The target was a response regulator receiver from Candidatus Shapirobacteria.

Target sequence: MVTKQRILVVDDDSGVLEAIKIILVDSGFKVKTIMRADEFEKVMTSFRPDLVMLDIWMPKISGEELCRKIKGNDDLKKIPVVLLSASNRTEKISKKCKADDYLTKPFDMEDLIETVKRNLLPFPVLKV

Starting nanobody, numbered sequentially along the chain: EVQLVESGGGVVQPGGSLRLSCAASGFTFKNHQMYWYRQAAGIERELIASIPDERNIIYVKSVKGRFTISRDNSENTMYLQMNSLRAEDTGLYYCAKLPDSDFNGEYDASNIRFYWGQGTLVTVSS

Folding the sequences together gives this model.
């Protein structure tokens, strides 16, 4: 039995969030979206994502800072992190915070799907 | 009551063009992302384009550069301009909208429900 892999998307642009949600749900994922970084820690606990997508430039707390929080936490650091940004500096920021990948806006549907799939671990064979 | 009505389908030769319209009512159109789906015979509907606003448009690669999604918020209408049409573009074209959803919700295929129009048929044939 295979459960759907769980994707958390954090971006303050509601249109981008909805588009990503629909594209990834159509691809067979379970998706949680949040618009504000202050909900992040609660959602990491309750949703338990298999991959996190973070927009870099958000009010109050950047996606780079959230990436560092994930990678600096022994319980969370194995969760793949993909950064989103329109910035030409996204690759450098990704390496600094040890993100697993990045995706530059604008992107096509296939670019989003392929980026998510290549960063996910294989589906569990059995649920424990 | 949400209503979506597609129009503009027809029969066209390969290389031709069509412009589809989706007339929307029953919600605040400018506040909602709109979608175009298409369905060829014997396969499931596929998402081909989305338009939250005119700057954040997303396409499937097979239509990118040939199709243009647009909207006129003053007329509550979404459009799909289809150029350089190919035989594989033949199908029923639907406009779609999600209901107002909680952005903090958890979603998969079992709990995503679109509002759909009736569809408009596009046939590309010699």

All structures and outcomes here were predicted computationally, and none was tested experimentally.

The first candidate carried I58M in CDR2, where Ile58 lay against the target's Ile23, Phe107 and Met109. Predicted affinity hardly moved, and the starting design was retained. Met58 kept the target's Phe107 and Met109 and traded Ile23 for Ala19, so a flexible hydrophobic side chain seemed an even exchange.

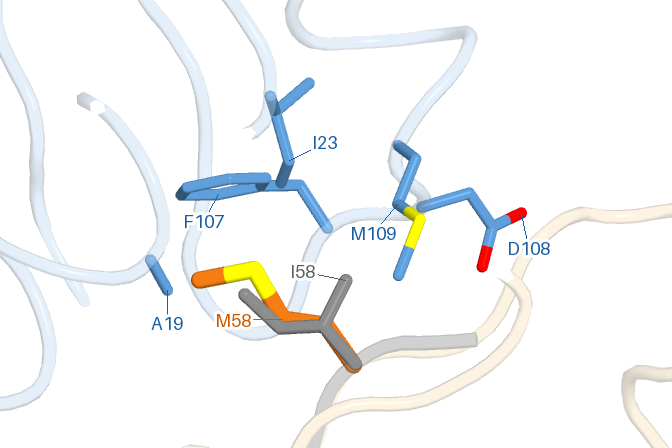
I58M with target Ala19, Ile23, Phe107 and Met109, the old side chain in gray, the new in orange and target residues in blue. Here and below, any dashes link polar atoms that lie close in one sampled model; the text goes by what most predictions agree on, which may be fewer bonds.

Next came E106V, Y107Q and D108W in CDR3. Glu106 had formed salt bridges with target Arg6 and Lys30 and touched Phe47, Tyr107 had met target Lys21 and paired backbones with Val31, and Asp108 had rested on target Lys4 and Lys30. Predicted affinity fell sharply. The new residues could not be placed reliably, but removing acidic side chains from a basic patch was a plausible cause.

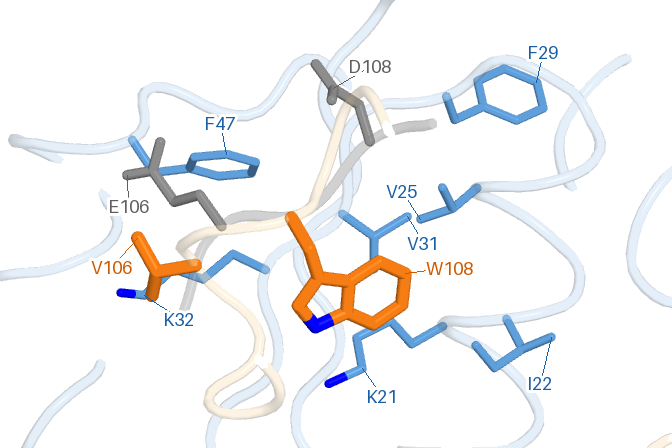
E106V and D108W, with target residues including Lys21, Val31, Lys32 and Phe47.

I58F returned to the isoleucine facing target Ile23, Phe107 and Met109. This candidate was expected to be a much weaker binder, and its binding geometry was uncertain. Since methionine had been tolerated, the rigid ring was probably too bulky for the site.

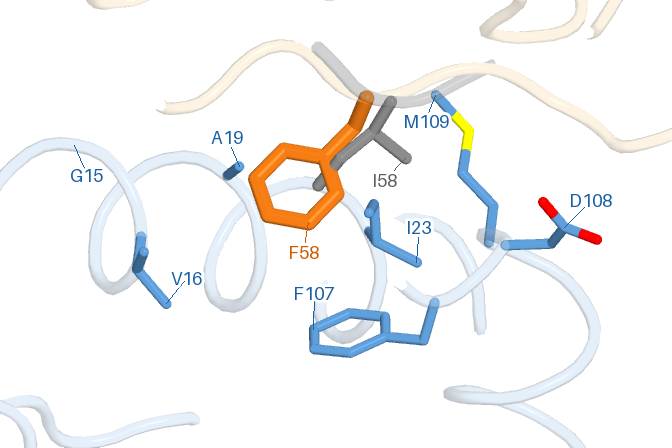
I58F, with target Ala19, Ile23, Phe107 and Met109.

Y107Q and D108W were then combined with N104L. Asn104 had made a backbone hydrogen bond to target Lys32, while Tyr107 and Asp108 had contacted target Lys21, Val31, Lys4 and Lys30. Predicted affinity was about unchanged, and the mutations were not kept. Leu104 settled against target Ser14, Leu17, Glu18 and Thr33, Gln107 lost the backbone pairing, and Trp108 lay on target Lys30 and Phe47. New packing may have offset the losses, or keeping Glu106 may have spared this candidate the earlier drop.

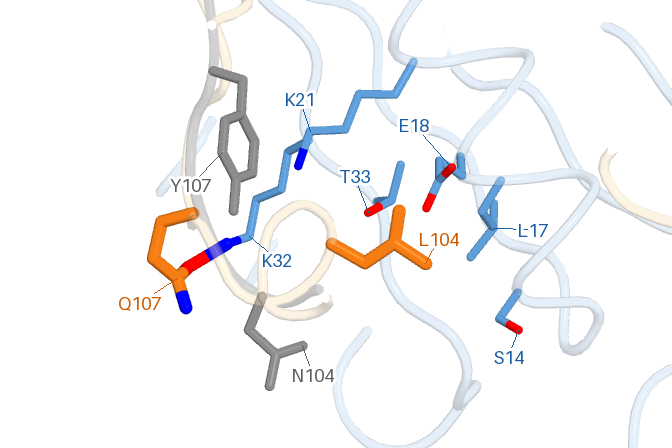
N104L and Y107Q near target Leu17, Glu18, Lys21 and Lys32, with the old binder superimposed on the new pose.

Another candidate joined Q33N and Y35R in CDR1 with E106Q. Gln33 had touched target Glu18 and Ala19, Tyr35 had hydrogen-bonded to target Glu18 and leaned on Ile22, and Glu106 had held its salt bridges. Predicted affinity decreased steeply. With no dependable structure, the loss of the tyrosine ring or of the negative charge could only be suspected.

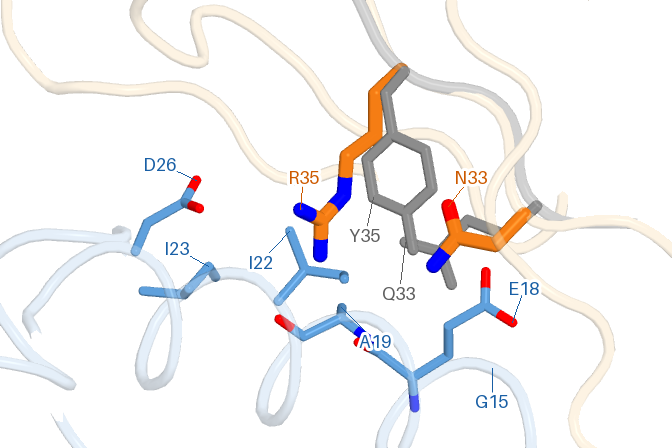
Y35R and Q33N near target Gly15, Glu18 and Ile22, with the variant superimposed on the earlier design's pose.

Y35Q, P52H and E106Y replaced the same tyrosine and glutamate, along with CDR2's Pro52, which sat against target Gly15. A weaker binder was predicted. The pose was again unresolved, though Tyr35 and Glu106 remained reasonable suspects.

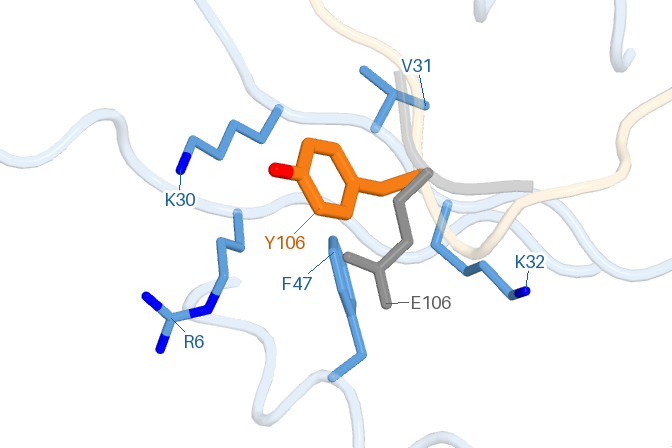
E106Y, with target Arg6, Lys30, Lys32 and Phe47.

P52M changed only the proline facing target Gly15. Predicted affinity rose substantially, making this the best design so far. Met52 still touched that glycine, and the binder's Ile58 gained contact with target Asp108. These modest changes did not explain so large a gain, although methionine may have fitted better over the helix surface left open by glycine.

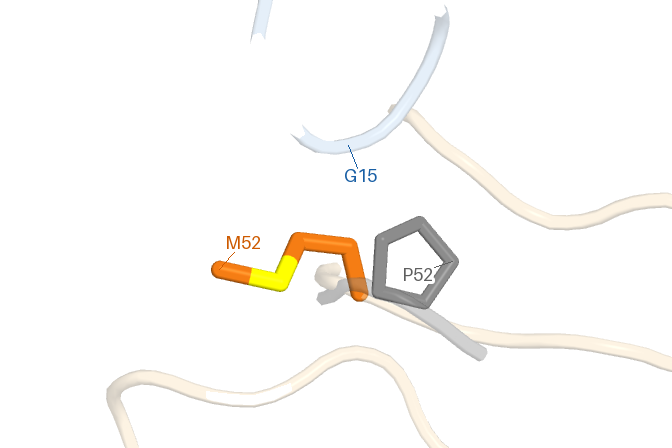
P52M beside target Gly15.

With Met52 in place, the next mutations were Y59R, Y107V and F114I. Tyr59 and Tyr107 had paired backbones with target Met109 and Val31, respectively, and Phe114 had covered target Ile22. Predicted affinity fell. Both pairings survived, Val107 touched target Lys21 and Val25, and Ile114 still reached target Ile22. The contacts offered little explanation, but the aromatic rings may have packed better or supported the loops.

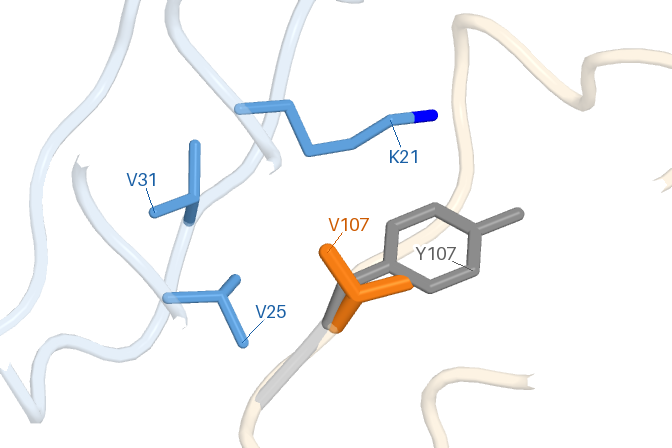
Y107V, with target Lys21, Val25 and Val31.

Y35F, G105I and A109G altered the tyrosine bonded to target Glu18 and two CDR3 residues: Gly105, which grazed the target's Val31 to Thr33 strand, and Ala109, which grazed target Val25. The result was expected to be a weaker binder. Phe35 kept target Ile22 but lost Glu18, and the binder's Tyr37 lost its hydrogen bond to target Asp26. The missing hydroxyl was a likely contributor, though moving glycines could also have changed the loop's flexibility.

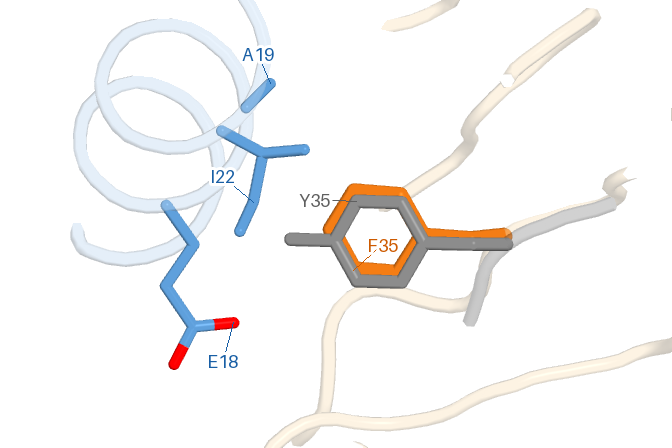
Y35F, with target Glu18, Ala19 and Ile22.

Q33N, N104Y and I112L followed. At this stage Gln33 touched target Glu18, Asn104 made its backbone bond to target Lys32, and Ile112 lay on target Ile22 and Val25. Predicted affinity increased, and all three were carried forward. Asn33 hydrogen-bonded to the backbone of target Gly15, Tyr104 added packing and a hydrogen bond with target Glu39, and Leu112 kept the same partners. Either new polar contact could have helped.

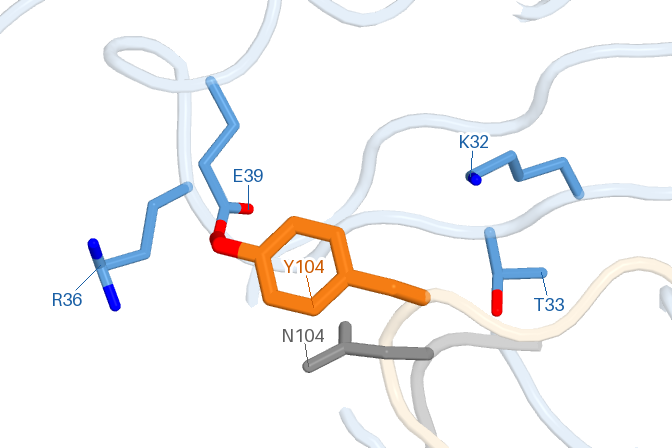
N104Y, with target Lys32, Thr33, Arg36 and Glu39.

The next candidate carried N33H, F103Q and A109H. Asn33 had engaged target Gly15 and Glu18, Phe103 had rested on target Met35, and Ala109 had brushed target Val25. There was a large fall in predicted affinity. No reliable pose emerged, so crowding at position 33 and lost hydrophobic packing at 103 remained conjectures.

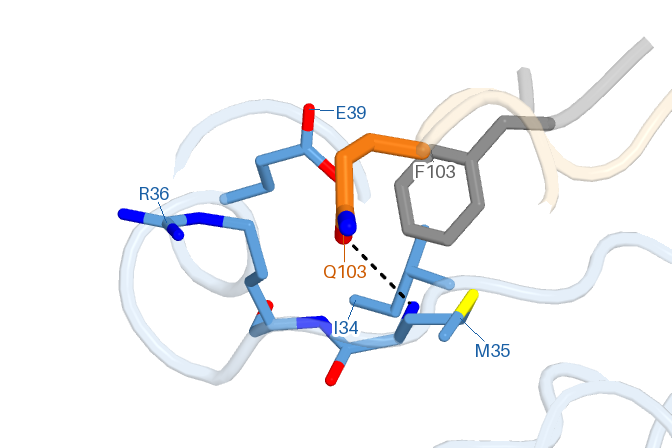
F103Q, with target Ile34, Met35, Arg36 and Glu39.

I57T came with the reversions Y104N and L112I. Ile57 had no consistent target contact, Tyr104 engaged target Lys32 and Glu39, and Leu112 covered target Ile22 and Val25. Predicted affinity held roughly level, so the best design so far stood. Asn104 gave up target Glu39 and Ile112 gave up target Ile22, while Asn33 gained a hydrogen bond to target Glu18. This hinted that Tyr104 and Leu112 were dispensable, without isolating Asn33 as the source of the earlier gain.

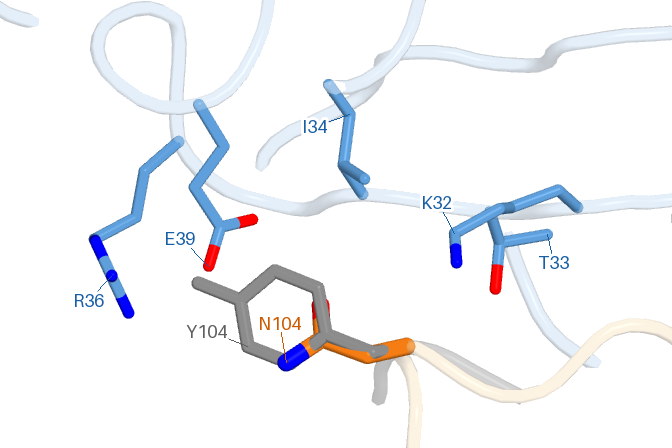
Y104N, with target Lys32, Thr33, Arg36 and Glu39.

S50E, L98R and Y104I were tried together. Ser50 had skimmed target Ala19 and Met109, Leu98 had lain against target Glu18 and Ile22, and Tyr104 had bonded to target Lys32 and Glu39. Predicted affinity decreased. Glu50 met the target's nonpolar Ala19 and Ile23, Arg98 formed a salt bridge with target Glu18 but approached Lys21, and Ile104 found no steady partner. The binder's Tyr35 and Tyr37 also lost their hydrogen bonds. Poorly placed charges and lost bonds probably outweighed the salt bridge.

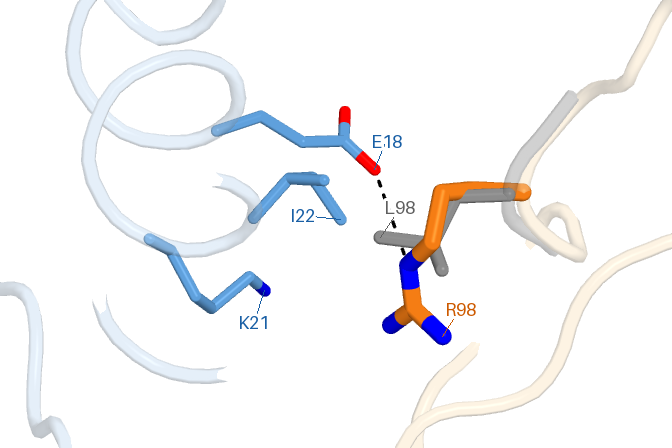
L98R, with target Glu18, Lys21 and Ile22.

Y59N, E106D and Y107E changed the tyrosines paired with the backbones of target Met109 and Val31, and the glutamate that now bridged to target Arg6 and touched Lys32 and Phe47. This candidate was expected to bind more weakly. Asn59 kept its pairing, but Glu107 did not, and Asp106 switched to target Lys32. The binder's Phe103 also left target Met35, suggesting that CDR3 had loosened along the strand.

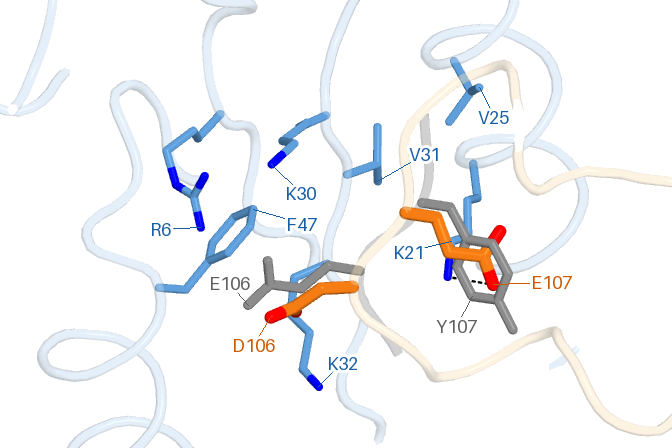
E106D and Y107E, with target Arg6, Lys21, Val31 and Lys32.

N31D, P99A and A109R involved peripheral residues: Asn31 and Pro99 made no lasting target contact, and Ala109 only just reached target Val25. Predicted affinity rose, and this became the best design so far. Arg109 lay along target Val25 and Asp26 and hydrogen-bonded to the latter's backbone, while the binder's Asp108 gained a salt bridge with target Lys30. Arginine suited this acidic helix end, but Asp31 and Ala99, still without steady contacts, might have helped indirectly.

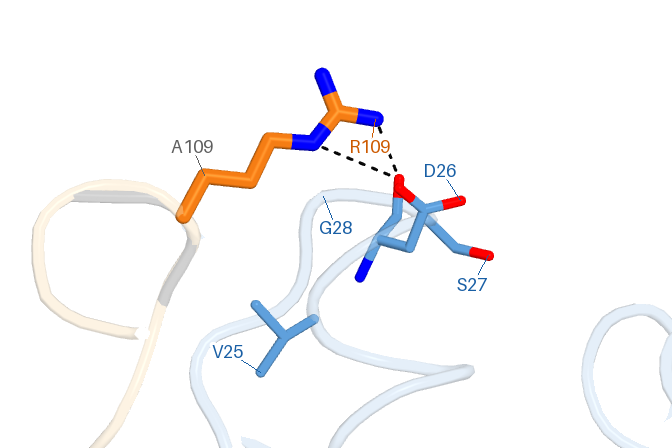
A109R, with target Val25, Asp26, Ser27 and Gly28.

N56D changed a CDR2 asparagine in light contact with target Asp13 and Val16. Predicted affinity stayed about the same, and the mutation was not adopted. Asp56 packed against target Val16 but sat near the like charge of Asp13, effects that may have cancelled.

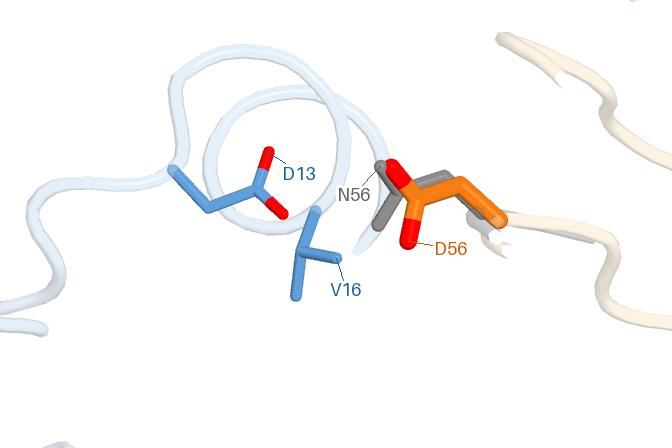
N56D, with target Asp13 and Val16.

The best design overall carried N31D, Q33N, P52M, P99A, N104Y, A109R and I112L. Its interface was confidently modelled, and it was expected to be a much stronger binder than the starting nanobody.

Final sequence: EVQLVESGGGVVQPGGSLRLSCAASGFTFKDHNMYWYRQAAGIERELIASIMDERNIIYVKSVKGRFTISRDNSENTMYLQMNSLRAEDTGLYYCAKLADSDFYGEYDRSNLRFYWGQGTLVTVSS

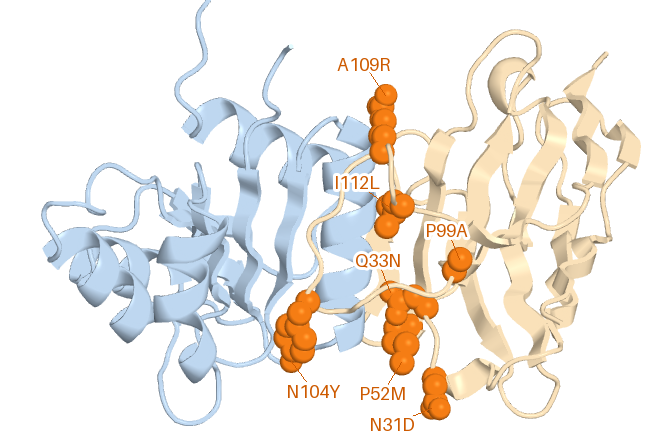
The final complex, with the target in pale blue, the binder in pale orange and side chains that differ from the start as orange spheres.

Along the target helix from Gly15 to Asp26, the predictions favored methionine at binder position 52, the only mutation to give a gain on its own. Around it they favored a small hydrogen-bonding Asn33, Tyr35 with its hydroxyl, hydrophobic residues at 98, 112 and 114 over target Ile22, and Arg109 at the helix end. Near target Phe107 and Met109, binder position 58 suited isoleucine or methionine, while the unmutated Lys61 and Lys64 complemented target Asp111 and Asp108. Along the target's Val31 to Thr33 strand, the preferred CDR3 kept backbone hydrogen bonds through Phe103, Tyr104 and Tyr107, and placed its acidic Glu106 and Asp108 against target Arg6, Lys4 and Lys30.

The predictions disfavored phenylalanine at binder position 58. With less certainty, because those mutations came in groups, they also argued against replacing the binder's Tyr35, Phe103 or Glu106, and against putting charges at positions 50 and 98.